# Stepwise mutation of a nanobody against a Spirosoma PAS domain

The nanobody covers a mixed surface of helices, strands and loops on a PAS domain-containing protein from Spirosoma. This surface places exposed aromatic and aliphatic side chains among charged and polar ones.

Target sequence: MNPGKEYAAMIREQNKSAQILPLCMAWEFMPRPIQRTVHYESETLNKLARTNRWQLPSVLRQLMGQPEWALIVTDPWQIIQYVNEPFELMTGYNRDEVIGWKPSFLQGAQTDVAARQRMKLAIEQEKPNKEMVLNYHKDGSTYWCDITIFPVRNDRQQLVNFIALEQEMVL

Starting nanobody: EVQLQASGGGLVQAGGSLRLSCAASRSIEDILAVGWYRQAPGKQRELVASINSAGRANYPDSVKGRFAISRDNAENTVYLQMNSLKPEDTAVYYCNTLTTGFRQFWGQGTQVTVSS

Structure prediction before any mutation:
């Protein structure tokens, strides 16, 4: 197994223990970018939360603290405002190429139509939704994706964002 | 707060071209992305082009190769060049910005009508 995969696992374990520290082990060829990325993304999410005055359910807040989840923040019209590094690694798309797009771009011909319709309906109803869907990497290969979408309201109960937590599943 | 002024809509024959403009009231250096959206009567609003601060553009397949988005930072303006227009492109077109503060601002719509 290459050192990059072991490093990612260690970062996830550190975040579970609520302290983020750089990993300076046998994988020294990756010490700085990962340390900076984790810190930067935490600050960016905090700015998003303050700007939009998020009122997060406690379960969503706890899940968002775990770095292994691919995270997508959209506006109420499903336009992407932010994605994290796990999203980039999972999908093959860079953050700067997906801001301003809709997450449905990940779906394709083999994606179950009924699952797509259920997600669309839940978004229109502003309700949480969980689906297992077939998505496409940037290179065109497919993967099974566990997607949980949460509507996010501000302190005036107005819908301001949707947050999706995604994970590639090995079946 | 960003004020957006969209212009350039009108009536054009199928196969023709039109250029929309979206002028921003302040420097677009604080802007993460600018998008053009359209909404036909009875349909959902859809993205037709976006360009981010790095200059990378994205298009849905329905317009790729026919539409081109560009930005002029000195003029704080984003353009949508629409070529090979089809009657299906008839809609109200809106511009939108996403700022570095993660706020979105929408311009007033401009009507585009493509006659067959």
């Amino acid at each position: 197994m290459n050192p990059g995969k072991e490093y990612a696992a260690m970062i996830r374990e550190q975040n579970k223990s609520a302290q983020i520290l750089p990993l300076c082990m046998a994988w020294e060829f990756m010490p700085r970018p990962i340390q900076r990325t984790v810190h930067y993304e935490s600050e960016t999410l905090n700015k998003l939360a303050r700007t939009n005055r998020w009122q997060l359910p406690s379960v969503l807040r706890q899940l968002m603290g775990q770095p292994e989840w691919a995270l997508i923040v959209t506006d109420p019209w499903q336009i992407i405002q932010y994605v994290n590094e796990p999203f980039e690694l999972m999908t093959g798309y860079n953050r700067d190429e997906v801001i301003g797009w809709k997450p449905s771009f990940l779906q394709g011909a083999q994606t179950d139509v009924a699952a797509r319709q259920r997600m669309k309906l839940a978004i229109e109803q502003e309700k949480p939704n969980k689906e297992m869907v077939l998505n496409y990497h940037k290179d065109g290969s497919t993967y099974w994706c566990d997607i949980t979408i949460f509507p996010v309201r501000n302190d005036r109960q107005q819908l301001v964002n949707f947050i999706a937590l995604e994970q590639e599943m090995v079946l | 707060e960003v004020q957006l002024q969209a212009s350039g809509g009108g009536l054009v024959q199928a196969g023709g071209s039109l250029r929309l403009s979206c002028a921003a009231s302040r420097s677009i250096e604080d802007i993460l992305a600018v998008g053009w959206y359209r909404q036909a009567p009875g349909k959902q609003r859809e993205l037709v082009a976006s360009i981010n601060s790095a200059g990378r553009a994205n298009y849905p397949d329905s317009v790729k190769g026919r539409f081109a988005i560009s930005r002029d930072n000195a003029e704080n303006t984003v353009y949508l060049q629409m070529n090979s227009l089809k009657p299906e492109d008839t809609a109200v077109y809106y511009c939108n910005t996403l700022t570095t503060g993660f706020r979105q601002f929408w311009g007033q719509g401009t009507q585009v009508t493509v006659s067959s």

Residues are numbered sequentially along each chain, without an antibody numbering scheme. Every structure, gain, loss and neutral effect described here is a computational estimate rather than a measurement. Each step mutates the incumbent, meaning the best design so far, and is compared with it.

## 1. I31A, L98F and Q104E

In the binder's CDR3, L98 rests against target Q81, and Q104 hydrogen-bonds to target D75. I31 in CDR1 has no stable contact. The computed result is weaker binding, and the starting design stays.

The variant has no reliable pose. A glutamate facing D75 could introduce repulsion and phenylalanine could crowd Q81, but these effects cannot be separated.

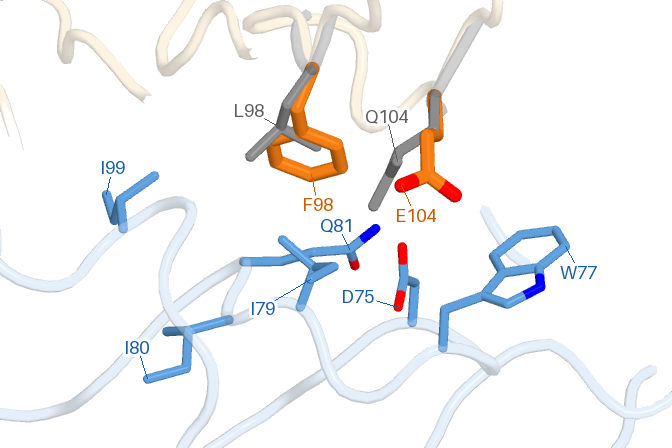
L98F and Q104E overlaid on the earlier pose near target D75, W77 and Q81, with old side chains gray, new ones orange and target residues blue. Dashes in these pictures mark polar contacts in a single prediction; the description keeps to bonds found in a majority of the models.

## 2. A57L and G101S

A57 in CDR2 makes no lasting contact, while the backbone of G101 in CDR3 hydrogen-bonds to target T51. The binder bearing both mutations is predicted to outperform the incumbent and replaces it.

L57 grazes target W101, S101 keeps the backbone bond, and binder A54 now meets target D96. The added contact may help, as may a less flexible CDR3.

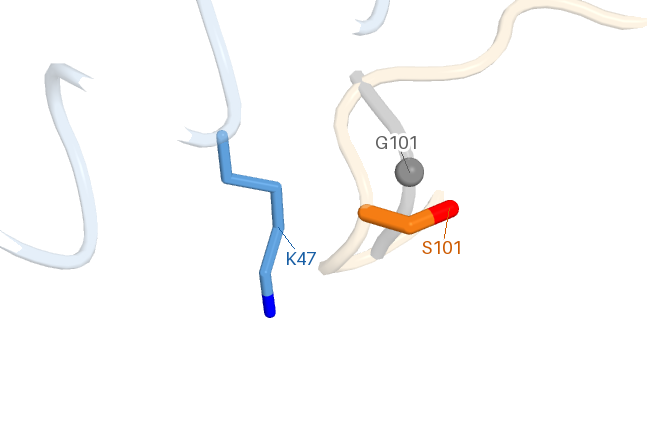
G101S beside target K47.

## 3. N58T and L98A

N58 in CDR2 lies against target W101 and hydrogen-bonds to the backbone of target G100. L98 contacts target Q81. In silico, the pair should lower affinity sharply, and it is discarded.

No dependable pose emerges. Alanine may leave a gap beside Q81, and branched threonine may fit poorly against the tryptophan.

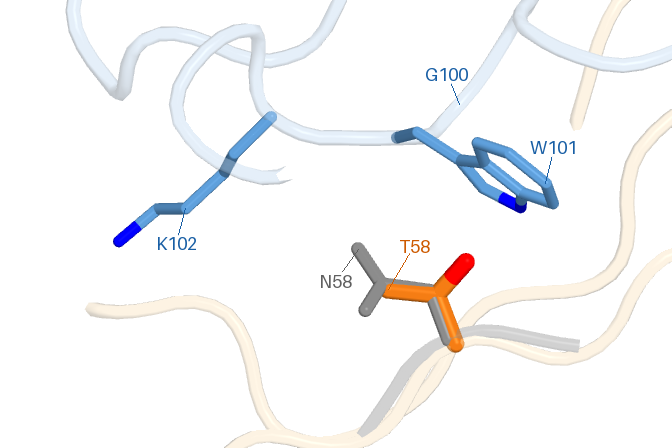
N58T overlaid on the earlier pose beside target G100, W101 and K102.

## 4. A33S and F102Y

A33 in CDR1 brushes target I99 and G100. F102 in CDR3 sits against target T44, K47, L48, Q81 and Y82. Computed binding is essentially unaltered, so neither mutation is kept.

S33 still brushes I99, and Y102 retains T44, L48 and Y82. The patch appears to accept either aromatic ring.

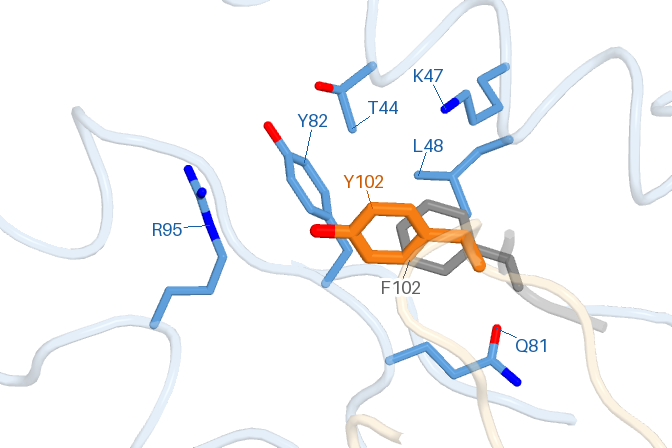
F102Y among target T44, K47, L48, Q81 and Y82.

## 5. A54T and T100Y

A54 in CDR2 contacts target D96, and T100 in CDR3 lightly touches target K47. The variant is predicted to fall far short of the incumbent, which stays.

Its placement is uncertain. Both mutations add bulk close to the target, so crowding at either site is plausible.

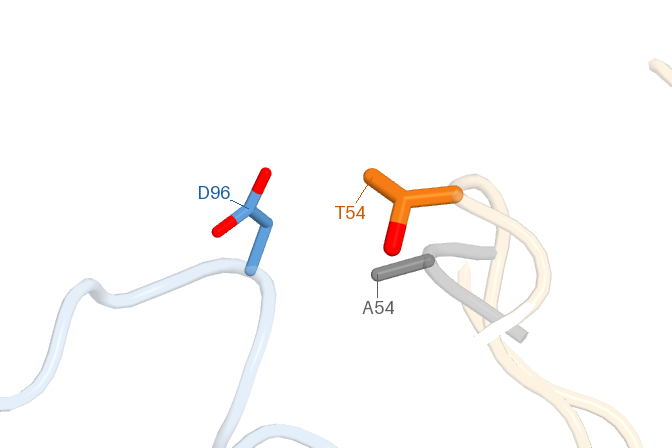
A54T next to target D96.

## 6. V34L, S101D and F102Y

V34 in CDR1 has no steady target contact. S101 makes the backbone bond to target T51, and F102 occupies the patch around target L48. In silico, these mutations should raise affinity, and all three are carried forward.

L34 still lacks a steady contact, D101 preserves the bond, and Y102 meets target T44, L48 and Y82. The contacts do not explain the gain, although aspartate may benefit from the nearby positive charge of target K47.

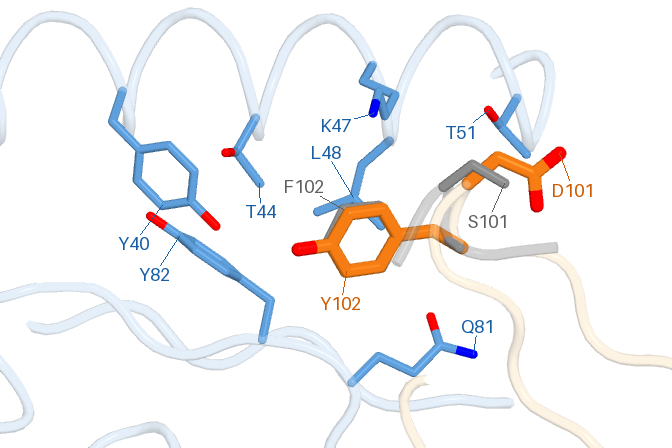
F102Y and S101D near target T44, K47, L48, T51 and Y82.

## 7. L32F, D101I and R103Y

L32 in CDR1 grazes target I99. In CDR3, D101 bonds to target T51 through its backbone, and R103 leans on the same threonine. Much weaker binding is computed, and the set is dropped.

The model cannot place this variant reliably. Losing the acid near target K47 may contribute, as may either new ring.

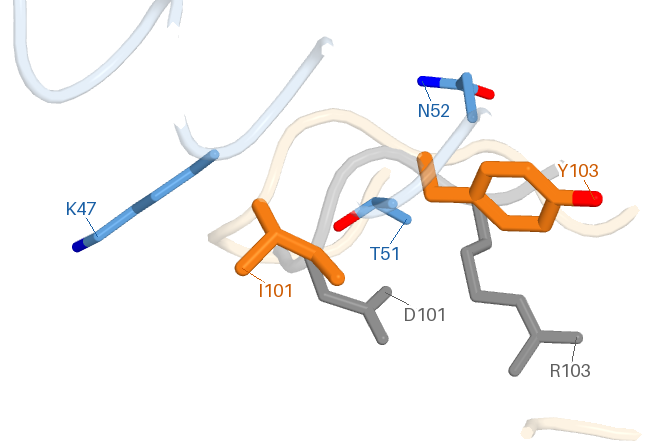
R103Y and D101I near target K47, T51 and N52.

## 8. L32E and D101V

The same light contact of L32 with target I99 and backbone bond of D101 to target T51 are involved. This binder is predicted to underperform the incumbent by a wide margin and is not retained.

There is no credible pose. A charge beside hydrophobic I99 and a nonpolar branch beside target K47 are both possible mismatches.

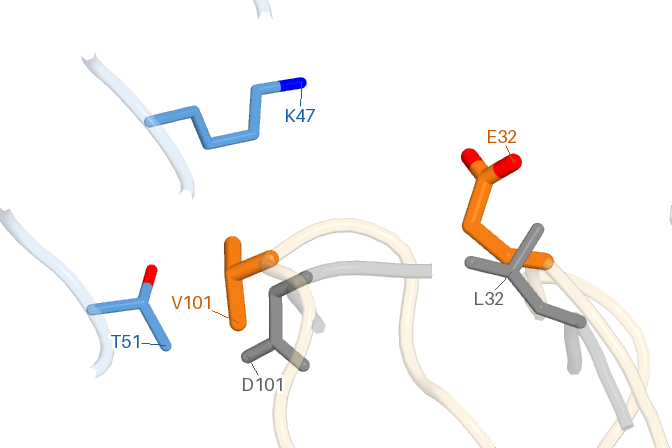
D101V and L32E, with target K47 and T51.

## 9. D101G and Y102M

D101 holds the backbone bond to target T51, while Y102 covers target T44, L48 and Y82. In silico, affinity should fall steeply, leaving the incumbent in place.

The pose is unresolved. Because the starting design docks with glycine at 101, suspicion falls more on methionine, which lacks the flat surface of a ring. Neither mutation is isolated, however.

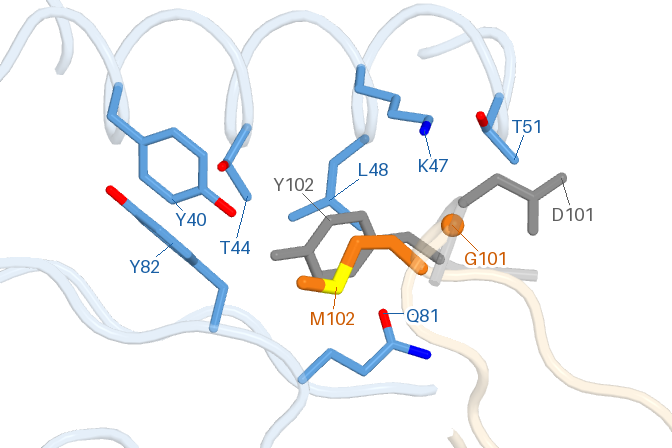
Y102M and D101G near target T44, K47, L48, T51 and Y82.

## 10. L32V and D101T

L32 makes only marginal contact with target I99, and the D101 backbone engages target T51. The pair gives weaker computed binding and is set aside.

T101 keeps the backbone bond, and both V32 and binder N52 now sit against I99. The extra packing may fail to compensate for removing a negative charge near target K47.

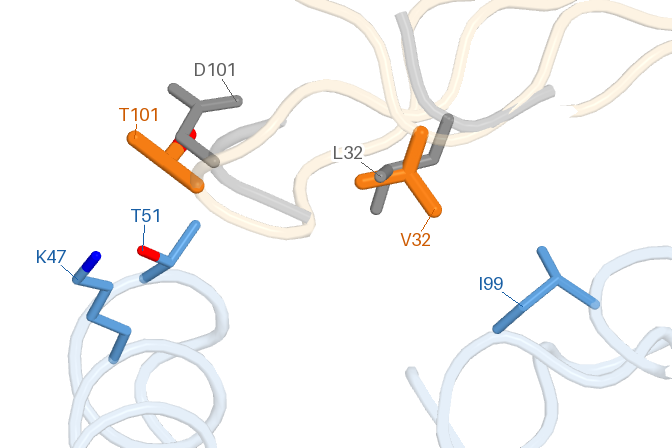
D101T and L32V with target K47, T51 and I99.

## 11. R56S and R103E

R56 in CDR2 lies along target E97 and forms a salt bridge with it. R103 rests on target T51. The binder bearing both mutations is predicted to outperform the incumbent greatly and takes its place.

S56 still contacts E97 and hydrogen-bonds to its backbone and to target W101, while E103 stays on T51. Elsewhere, the L57 backbone bonds to W101, binder N52 packs against target I99, and D101 forms a salt bridge with target K47. Small serine probably lets CDR2 settle closer, and the charge reversal at 103 may suit the neighborhood of K47. Their shares of the gain are unknown.

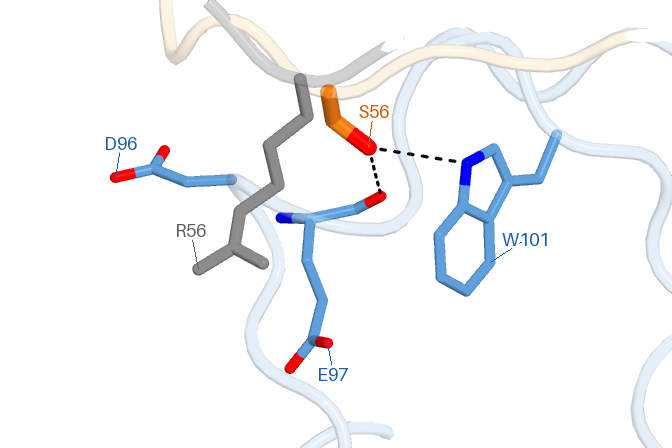
R56S beside target D96, E97 and W101.

## 12. N52D and S56N

Binder N52 in CDR2 hydrogen-bonds to the backbones of target D96 and I99 and rests against I99. S56 bonds to target E97 and W101. In silico, the mutations should greatly reduce affinity, and neither is kept.

No convincing pose is found. Aspartate lacks the amide hydrogen-bond donor of asparagine and brings negative charge toward acidic D96 and E97, either of which could disrupt this site.

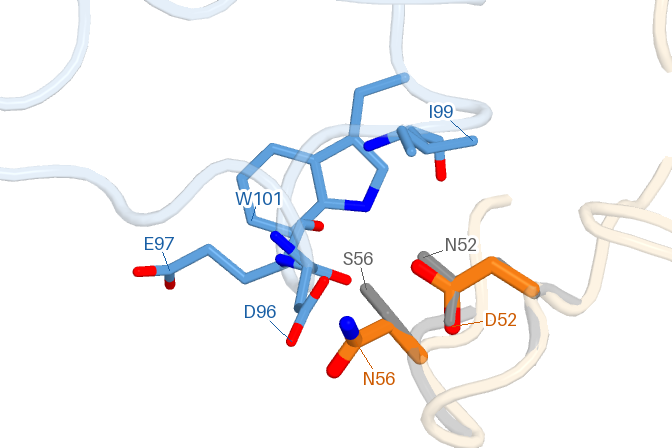
N52D and S56N overlaid on the earlier pose near target D96, E97, I99 and W101.

## 13. S56N and L57I

S56 links target E97 and W101, and the L57 backbone also bonds to W101. Computed binding is weaker, so the incumbent stands.

N56 touches E97 without either hydrogen bond, I57 only skims W101, and binder N58 loses its bond to target G100. A larger residue at 56 or branching at 57 may displace the loop. Since N56 permits a pose here, N52D is the likelier reason that step 12 lacks one.

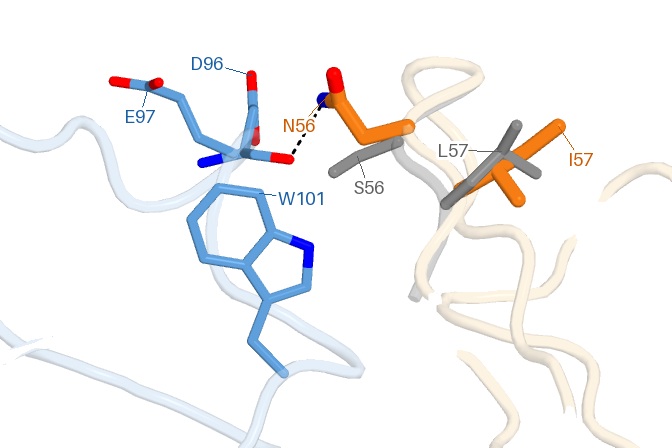
S56N and L57I near target D96, E97 and W101.

## 14. N58S and D101E

N58 contacts target W101 and bonds to the backbone of target G100. D101 pairs with target K47 and keeps its backbone bond to target T51. The variant is predicted to surpass the incumbent, and both mutations are adopted.

S58 stays against W101 without the G100 bond. E101 retains both of the aspartate's interactions and also packs against K47. Its longer side chain may reach the lysine more comfortably, though S58 could contribute too.

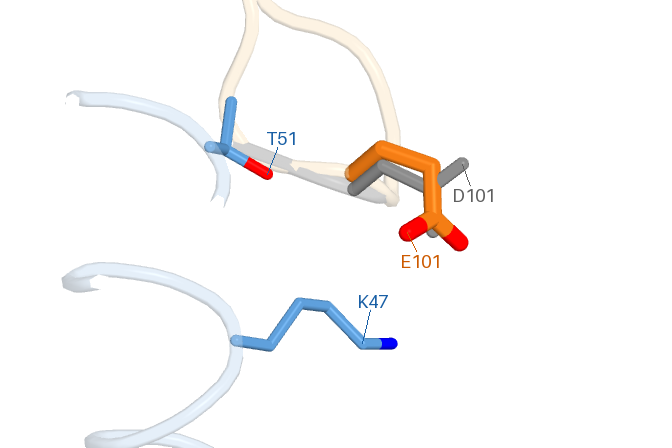
D101E beside target K47 and T51.

## 15. S56G and S58A

S56 hydrogen-bonds to target E97 and W101, and S58 lies against W101. In silico, removing both hydroxyl groups should lower affinity substantially, and the serines stay.

A58 keeps its contact, but G56 has no persistent one. Binder N52 gains a bond to the E97 backbone and loses its packing on target I99. Position 56 seems to need a polar group as well as small size.

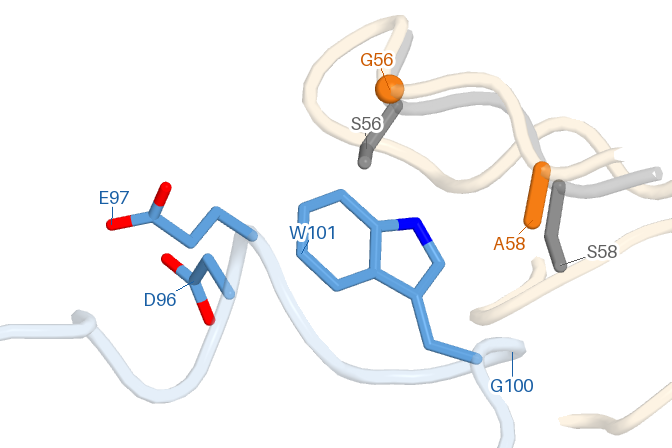
S56G and S58A with target D96, E97, G100 and W101.

## 16. S56R and Y102F

S56 bridges target E97 and W101, while Y102 now contacts target T44, K47, L48 and Q81. These two reversions give far weaker computed binding and are rejected.

R56 regains the E97 salt bridge but loses both serine hydrogen bonds. F102 covers much the same patch, exchanging Q81 for Y82. Given the similar showing of the two rings in step 4, arginine is the more probable cause.

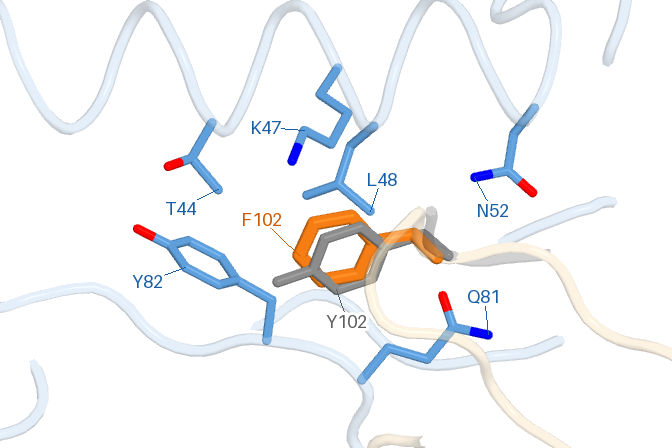
Y102F among target T44, K47, L48, Q81 and Y82.

## 17. A54T, S58P and Y102P

A54 touches target D96, S58 touches target W101, and Y102 spans target T44, K47, L48 and Q81. This binder is predicted to trail the incumbent badly and is discarded.

It cannot be positioned with confidence. Prolines may distort both loops, the ring at 102 is gone, and threonine may crowd D96.

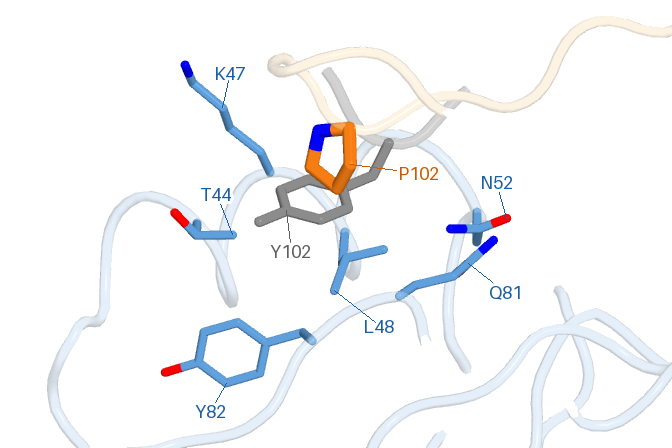
Y102P near target T44, K47, L48 and Q81.

## 18. L32F and L98Y

L32 brushes target I99, and L98 lies against target Q81. In silico, the pair should weaken affinity considerably, so both leucines remain.

Both rings pack against I99, and Y98 also contacts Q81 and bonds to its backbone. Binder N52 trades its I99 packing for a bond to the backbone of target E97. S56 touches target W101 but loses that hydrogen bond, and E101 loses its packing on target K47. The added bulk apparently shifts the established contacts.

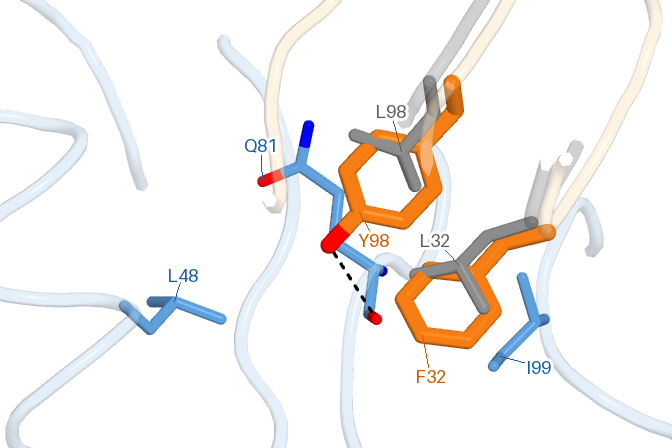
L98Y and L32F near target L48, Q81 and I99.

## The resulting design

The best design comes from step 14 and carries V34L, R56S, A57L, N58S, G101E, F102Y and R103E. It has a confidently modelled interface and is predicted to bind far better than the starting nanobody.

Final sequence: EVQLQASGGGLVQAGGSLRLSCAASRSIEDILALGWYRQAPGKQRELVASINSAGSLSYPDSVKGRFAISRDNAENTVYLQMNSLKPEDTAVYYCNTLTTEYEQFWGQGTQVTVSS

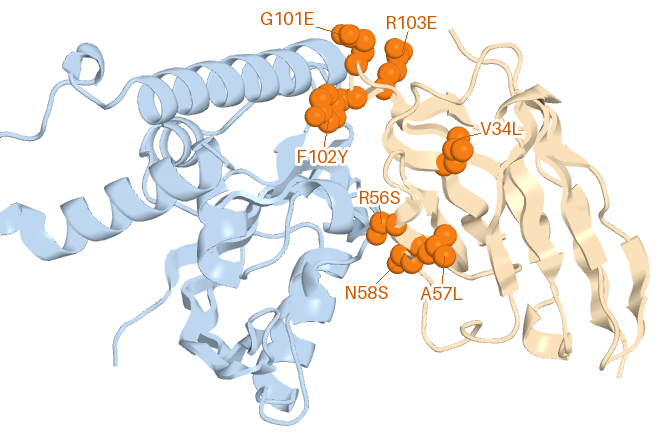
The whole final complex, with the target pale blue, the binder pale orange and side chains that differ from the start as orange spheres.

## What the predictions favor on this target

Along target D96 to W101, the predictions favor a close-fitting CDR2 rich in hydrogen bonds to the target backbone. This means asparagine at 52, alanine at 54, serine at 56, leucine at 57 and a compact residue such as serine at 58. Serine at 56 appears preferable even to an arginine that forms a salt bridge.

At the helix bearing target K47 and T51, they favor an acid at binder position 101, an aromatic ring at 102 and glutamate at 103. Binder L98 and Q104 meet target Q81 and D75. Framework Y37, R45, L47 and W106 together cover target W77 and I79, with Y37 also bonding to D75, although these framework positions are never varied.

Predicted binding suffers in variants with rings at binder positions 32, 98 or 100, nonpolar residues at 101, or no ring at 102. It also suffers with acids at 52 or 104, which face acidic parts of the target. Because every step combines mutations, these preferences remain inferences.